The starting design is an antibody Fv directed at a bacterial NIPSNAP domain-containing protein.

Target: MFYFVSFNPRERAKRDQIVEAYRRYARHFEKKIPQFKLVGFYSRSVLLGSRPHYLAIWEFSDYSNLDEWNKVFAKDKEGQKLAKALGDLATDWEAKVMSNLI

Starting design: VH: EVQLVESGGGLIQPGGSLRLSCAASGLTFGFFGLSWVRQAPGKGLEWVSVLYFVGTTYYAGSVKGRFTISRDNSKNTLYLQMNSLRAEDTAVYYCARNNFGQTMDVWGQGTTVTVSS VL: DIQMTQSPSSLSASVGDRVTITCRASQSIDDLVNWYQQKPGKAPKLLIYADDLLESGVPSRFSGSGSGTDFTLTISSLQPEDFATYYCQQYDDSDLWTFGPGTKVDIK

Here is the predicted structure of the unmutated complex.
Amino acid sequence: MFYFVSFNPRERAKRDQIVEAYRRYARHFEKKIPQFKLVGFYSRSVLLGSRPHYLAIWEFSDYSNLDEWNKVFAKDKEGQKLAKALGDLATDWEAKVMSNLI
Amino acid sequence: EVQLVESGGGLIQPGGSLRLSCAASGLTFGFFGLSWVRQAPGKGLEWVSVLYFVGTTYYAGSVKGRFTISRDNSKNTLYLQMNSLRAEDTAVYYCARNNFGQTMDVWGQGTTVTVSS
Amino acid sequence: DIQMTQSPSSLSASVGDRVTITCRASQSIDDLVNWYQQKPGKAPKLLIYADDLLESGVPSRFSGSGSGTDFTLTISSLQPEDFATYYCQQYDDSDLWTFGPGTKVDIK
């Protein structure tokens, strides 16, 4: 199963700030909840793309992993600091869960 | 921008039923939880229920078995079905987004439920 | 259940005063505390999360501190718009959250 997270930069946020903030966030989160693996973090390729500007794809086994994520994150002060730093750079957060068909 | 708007409050007799709605805009029902919190007249805040992304629900002991939290993703709306209402359920009912697990960072303006004879 | 108490239940202070509100948990909850502000007739607003982390857009005169069982919200220089009731909330119990009873701050 895959968790797709997309967002746009805030007006003053630069790409390298967003990439660094997401890399720190993702590395921390993979360590805390090893059932979640970052498949990749992408930006739209060129000016020909539409919104969203950024997409992260996470792989996980079943829906209980999402509830475990929330419970662990709620008690993780360092993870919350990293999420706040990312939230200060990004807006228009959207998420969805997708399953493999083949 | 996330906005939450509650509706469905009113005057109801004890033992009656009522369904509250919370319409969300600028919010997808991703891994965020959605909560109901109530405040009786002149009293403090009391958490009532939470619904997480995958349908896991929790309830305060005072409402468990009488209240049911649910959602309709096509309408981007959270519901609270309240059955067997009691006078002590009289309150303003807020919906809230649970960011970072248990941090309620976005609140609606509330809807009033009055349970009296 | 984790019970939360707050002190004082109410206070009056002048603009510019330093205001301190305390919250106590019935058992150790580490730093798993949030603070909310509620103005009359309005919904609550998150001020502080994880004991001492300031929510975006909240003025820097607000700060949180403490750990274990004793927690403090401080307003370093009270402003007229800070007239409100303040609530702490524990979230160490992931299945049952509790709020403190609130502290009402009146401006003289």

All structures and binding outcomes here are computed predictions, not measurements. Binder residues carry the prefix H: (heavy chain) or L: (light chain), target residues carry none, and numbering is sequential along each chain.

The Fv sits mainly on the target's helices. CDR-H2 meets Tyr63, Leu66, Asp67 and Lys71, CDR-H3 covers Phe73, Ala74 and Ala83, and CDR-H1 reaches the strand residue Tyr3. The light chain faces Lys75, Lys77, Lys81 and Lys84. Each step modifies the template, the best design so far.

## Step 1: H:T28Y/H:F100M/L:L53R

Initially, H:Thr28 touches Glu94, H:Phe100 packs against Phe73 and Ala83, and L:Leu53 lies against Lys77 and Lys81. The predicted outcome of replacing all three is a loss of binding. The variant cannot be placed reliably, so contacts offer no explanation, although an arginine among lysines may be repelled. The template stays.

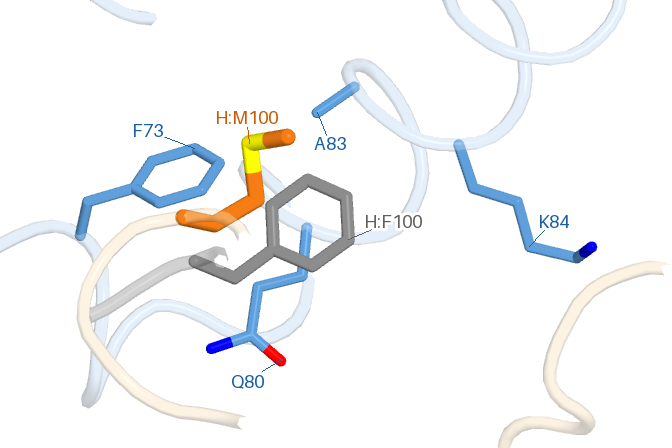
H:F100M, overlaid on the earlier pose near Phe73, Gln80, Ala83 and Lys84, with the old side chain gray, the new one orange and the target blue. Throughout, dashed lines are the polar contacts of just the one model drawn; the text follows the consensus of the predictions, so the two can differ.

## Step 2: L:S56I

L:Ser56, in CDR-L2, only grazes Lys84 and Asp88. The computed verdict on L:S56I is improved binding. Isoleucine rests against Arg10 and Asp88, probably because its larger nonpolar side chain reaches their aliphatic portions. Elsewhere, H:Phe53 and H:Val54 gain backbone hydrogen bonds to Asp67. This variant becomes the template.

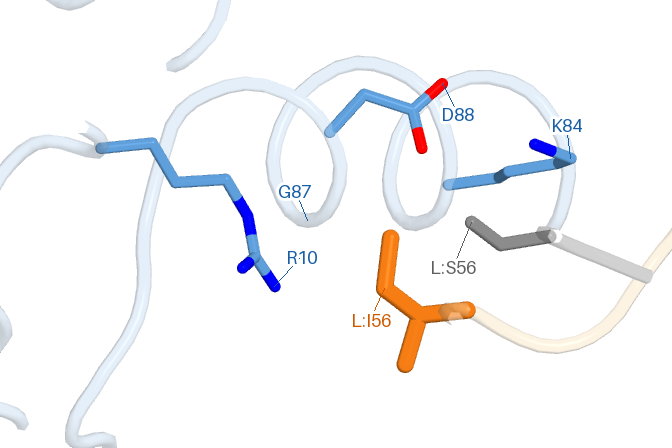
L:S56I beside Arg10, Lys84, Gly87 and Asp88.

## Step 3: H:F31L/L:D52E

In the template, H:Phe31 contacts Tyr3, Phe36 and Leu66, and L:Asp52 forms a salt bridge with Lys77. In a word, the prediction for this pair is worse. Leucine touches Tyr3 and Ala95, and glutamate bridges both Lys77 and Lys81. However, CDR-H2 loses its backbone hydrogen bonds to Asp67, which may outweigh the added salt bridge. The pair is set aside.

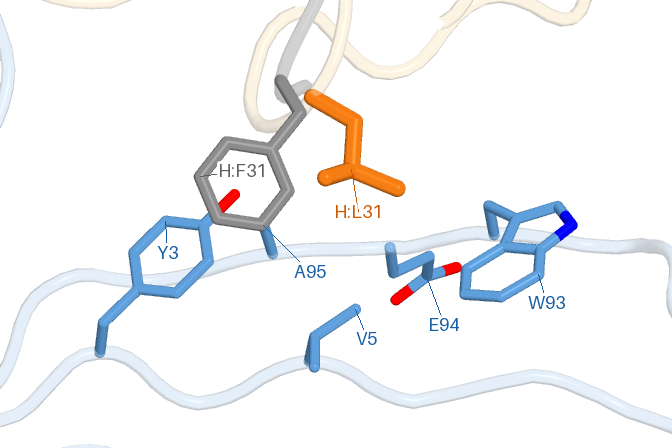
H:F31L near Tyr3, Val5, Trp93, Glu94 and Ala95, with the old binder overlaid on the new pose.

## Step 4: H:T56Y/H:F100Y

H:Thr56 hydrogen-bonds to Asp67, while H:Phe100 lies against Phe73 and makes a backbone hydrogen bond to Asn70. The outcome of introducing two tyrosines is a large predicted loss of binding. No dependable pose emerges. Crowding near Asp67 or burial of a hydroxyl near Phe73 is conceivable, but neither can be established. The template is unchanged.

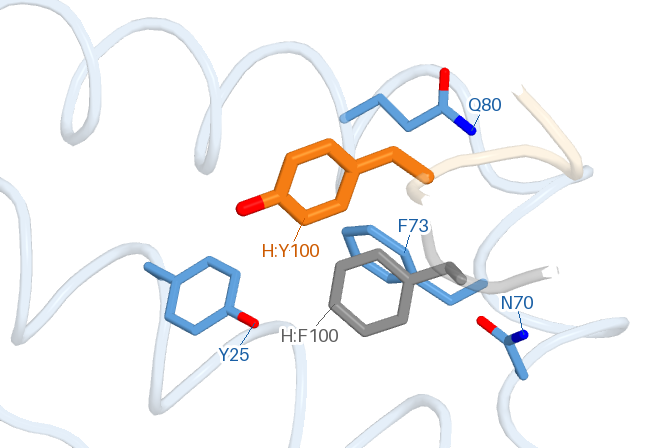
H:F100Y, overlaid on the earlier pose near Tyr25, Asn70, Phe73 and Gln80.

## Step 5: H:G33P/L:D52E

H:Gly33 has no stable target contact, and L:Asp52 pairs with Lys77. The verdict on these substitutions is improved binding in the model. Proline packs against Asn70 and may stiffen CDR-H1, while the longer glutamate again spans Lys77 and Lys81. H:Phe100 gains a main-chain hydrogen bond with Ala74, although the H:Thr56–Asp67 bond and the L:Asp31–Lys77 salt bridge disappear. Both substitutions are carried forward, their separate contributions unknown.

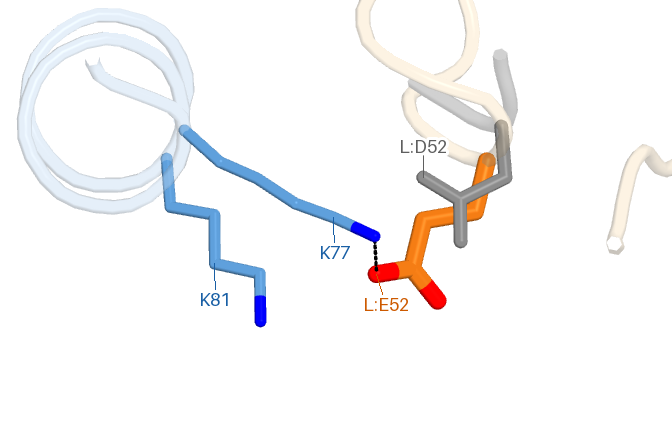
L:D52E beside Lys77 and Lys81.

## Step 6: H:Y52N/H:F53L

H:Tyr52 lies against Asp67 and Lys71, and H:Phe53 covers Tyr63 and Leu66 while making a backbone hydrogen bond to Asp67. Summed up briefly, the variant is predicted to be far worse. Its pose is too uncertain to interpret, but removing two adjacent rings plausibly leaves CDR-H2 too little surface against the helix. The template stands.

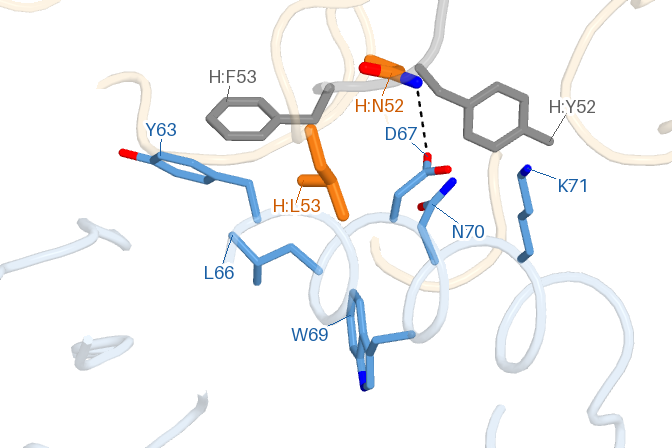
H:Y52N/H:F53L among Tyr63, Leu66, Asp67, Trp69, Asn70 and Lys71.

## Step 7: H:F100A

H:Phe100 now contacts Trp69, Phe73, Gln80 and Ala83, besides its main-chain bond with Ala74. The computed outcome of H:F100A is a loss of binding. Alanine keeps only Trp69 and Phe73, suggesting that a methyl group is too short to fill this site. Phenylalanine is retained.

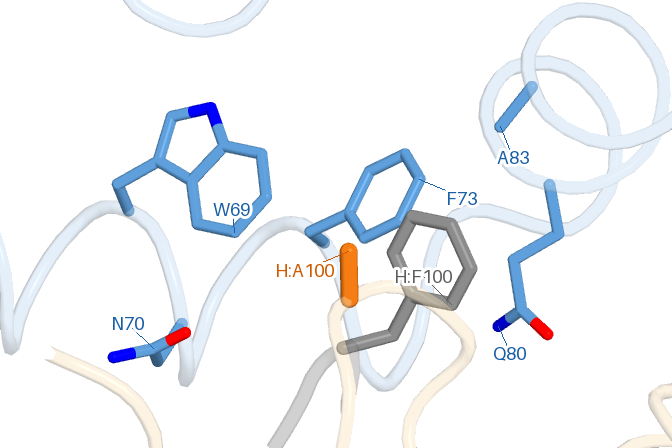
H:F100A with Trp69, Asn70, Phe73, Gln80 and Ala83.

## Step 8: H:Y52W

H:Tyr52 rests on Asp67 and Lys71. The predicted verdict on H:Y52W is greatly reduced binding. Tryptophan keeps both contacts and adds Asn70, but H:Tyr58 loses its hydrogen bond to Lys71, and the light chain exchanges some packing for polar contacts. The larger ring may displace its neighbours, although this only partly explains so large a drop. The template keeps tyrosine.

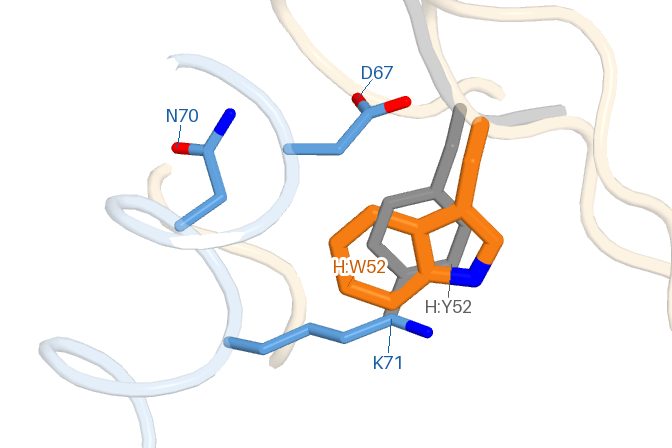
H:Y52W beside Asp67, Asn70 and Lys71.

## Step 9: H:F31L/H:F53I/L:S94N

H:Phe31 touches Tyr3, Leu66, Trp69 and Asn70, H:Phe53 covers Tyr63 and Leu66, and L:Ser94 makes no lasting contact. In a word, the modelled result is better. Leucine moves onto the strand at Ala95, Lys96 and Val97, and isoleucine keeps Leu66 and the backbone bond to Asp67. Asparagine makes no steady contact, and the H:Thr56–Asp67 bond returns. Smaller aliphatic groups may seat the loops more comfortably, though no substitution is isolated.

All three enter the template. It thus contains both H:F31L and L:D52E, which were unfavorable together in step 3, so their effect appears to depend on context.

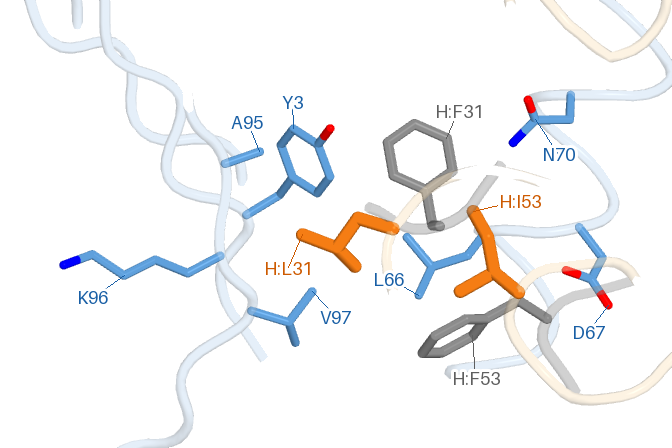
H:F31L/H:F53I with Tyr3, Leu66, Asp67, Asn70, Ala95, Lys96 and Val97.

## Step 10: H:Y52W/H:N99G/H:T103Q

H:Tyr52 now contacts Asp67, Asn70 and Lys71, while H:Asn99 has no steady partner and H:Thr103 brushes Gln80. The outcome is no real change in predicted binding. Tryptophan lies on Asp67 and Lys71, and the glycine and glutamine only skim the target. The hydrogen bonds from H:Thr56 and H:Tyr58 are lost, perhaps offset by a new one from H:Gln102 to Asn70 and extra CDR-H2 packing. The template remains.

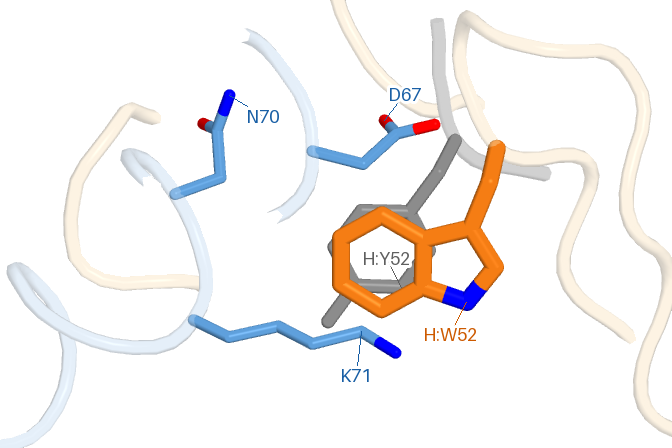
H:Y52W with Asp67, Asn70 and Lys71.

## Step 11: H:F100A

In the current template, H:Phe100 touches Phe73, Gln80 and Ala83 and still bonds to the Ala74 main chain. The computed verdict on alanine here is reduced binding. Only the Phe73 contact survives, which supports the inference that this position needs reach. The substitution is not kept.

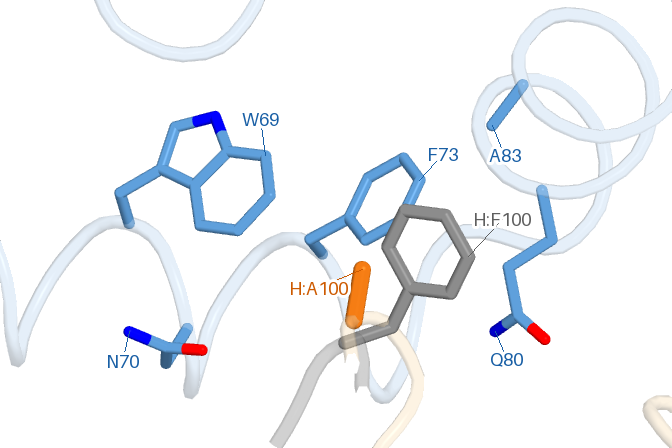
H:F100A near Trp69, Asn70, Phe73, Gln80 and Ala83.

## Step 12: H:F100R

The same phenylalanine, lying between Phe73, Gln80 and Ala83, is replaced by arginine. The prediction, in a word, is better. Arginine packs against Phe73 and Gln80 and makes a backbone hydrogen bond with Gln80, although the Ala83 and Ala74 contacts lapse, as does the H:Thr56–Asp67 bond. Its long aliphatic stem probably substitutes for the ring while its tip offers polar interactions. The variant becomes the template.

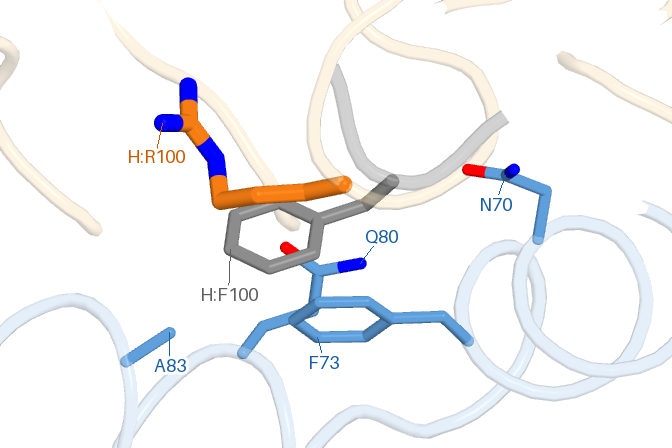
H:F100R among Asn70, Phe73, Gln80 and Ala83.

## Step 13: L:D31P/L:D51R/L:L54Y

L:Asp31 lightly touches Lys75, L:Asp51 forms a salt bridge with Lys77, and L:Leu54 makes a backbone hydrogen bond to Lys84. The modelled outcome is a large loss of binding. Proline grazes Ala74, tyrosine packs on Lys84 without the hydrogen bond, and arginine places a positive charge close to Lys77. Turning attraction into repulsion is a likely contributor, though the three effects cannot be separated. None is carried forward.

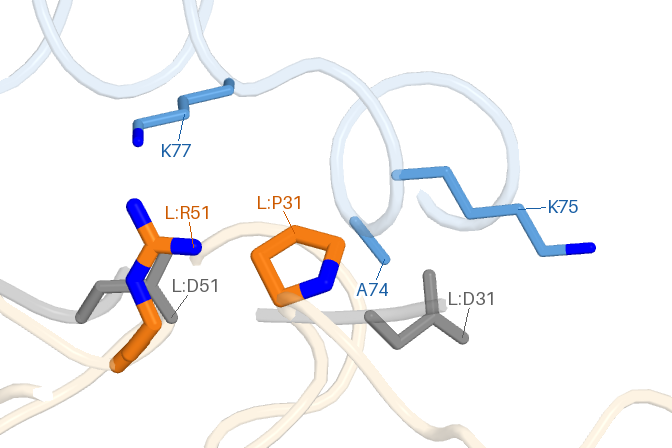
L:D31P/L:D51R near Ala74, Lys75 and Lys77.

## Step 14: H:Y52W/H:V54S/H:T103Q

H:Tyr52 contacts Asp67 and Lys71, H:Val54 packs against Tyr63 and Asp67, and H:Thr103 has no stable contact. The verdict is reduced predicted binding. Serine adds a hydrogen bond to Asp67 but gives up valine's packing, and glutamine scarcely reaches Gln80. Tryptophan adds Asn70, yet the H:Tyr58–Lys71 bond is again absent, and H:Arg100 no longer packs on Gln80. These losses may outweigh the gains, and the template stays.

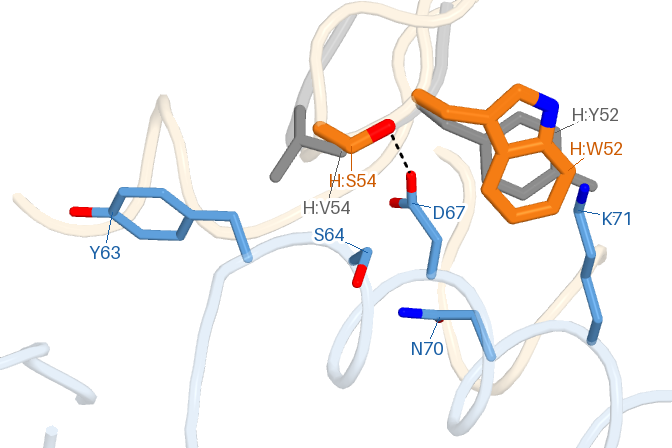
H:Y52W/H:V54S with Tyr63, Ser64, Asp67, Asn70 and Lys71.

## Step 15: H:I53W/H:R100S/L:D31E

H:Ile53 lies on Leu66, H:Arg100 engages Phe73 and Gln80, and L:Asp31 just touches Lys75. Put briefly, the computed result is far worse. Tryptophan adds Tyr63 and glutamate forms a salt bridge with Lys77, but serine touches only Phe73. The alanine variants suggest that shortening H:Arg100 contributes, although it is not isolated here. The template is retained.

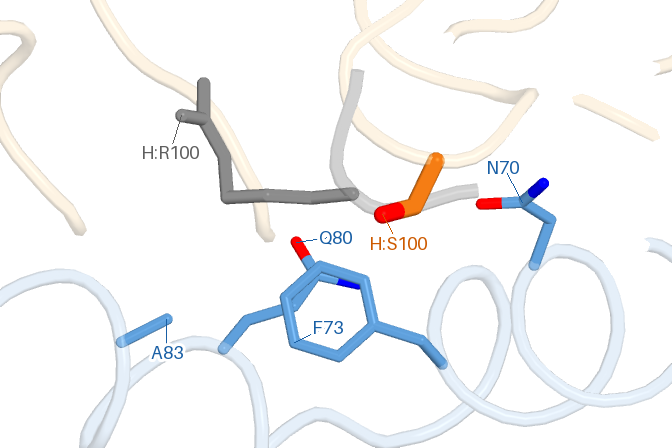
H:R100S beside Asn70, Phe73, Gln80 and Ala83.

## The resulting design

The best design is that of step 12, carrying H:F31L/H:G33P/H:F53I/H:F100R and L:D52E/L:S56I/L:S94N. It has a confidently modelled interface and is predicted to bind far better than the starting design.

Final design: VH: EVQLVESGGGLIQPGGSLRLSCAASGLTFGLFPLSWVRQAPGKGLEWVSVLYIVGTTYYAGSVKGRFTISRDNSKNTLYLQMNSLRAEDTAVYYCARNNRGQTMDVWGQGTTVTVSS VL: DIQMTQSPSSLSASVGDRVTITCRASQSIDDLVNWYQQKPGKAPKLLIYADELLEIGVPSRFSGSGSGTDFTLTISSLQPEDFATYYCQQYDDNDLWTFGPGTKVDIK

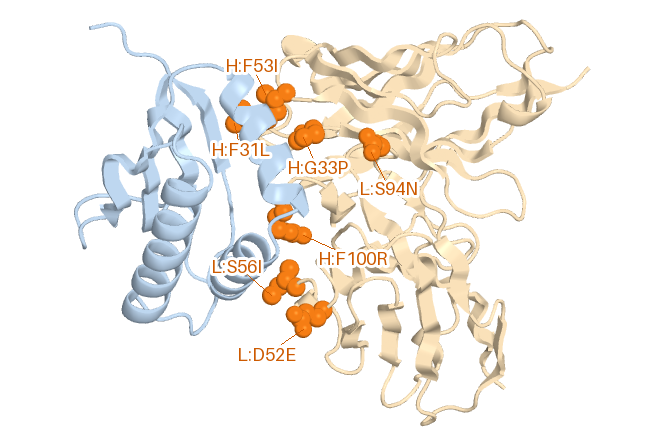
The final complex, with the target pale blue, the binder pale orange and side chains that differ from the start as orange spheres.

## What the target asks of a binder

The predictions favor a long side chain at H:100 that reaches from Phe73 to Gln80, with arginine ahead of phenylalanine and alanine behind it. In CDR-H2, they favor H:Tyr52 against Asp67 and Lys71, H:Tyr58 bonded to Lys71, and nonpolar H:Ile53 and H:Val54 on Leu66 and Tyr63, with backbone bonds to Asp67. H:Leu31 on the strand and H:Pro33 on Asn70 also fit, though both were introduced only in combinations.

On the light chain, the favored pattern is acidic: L:Asp51 and L:Glu52 face Lys77, the latter also reaching Lys81, and L:Asp93 pairs with Lys75. Nonpolar residues complement these, with L:Leu53 along Gln80, Lys81 and Lys84, and L:Ile56 on Arg10.

The predictions argue against short side chains at H:100 and against tryptophan at H:52, which is neutral at best and always accompanies loss of the H:Tyr58–Lys71 bond. Less directly, they discourage shrinking H:Tyr52 and H:Phe53 together, and placing positive charge in CDR-L2 opposite the target's lysines.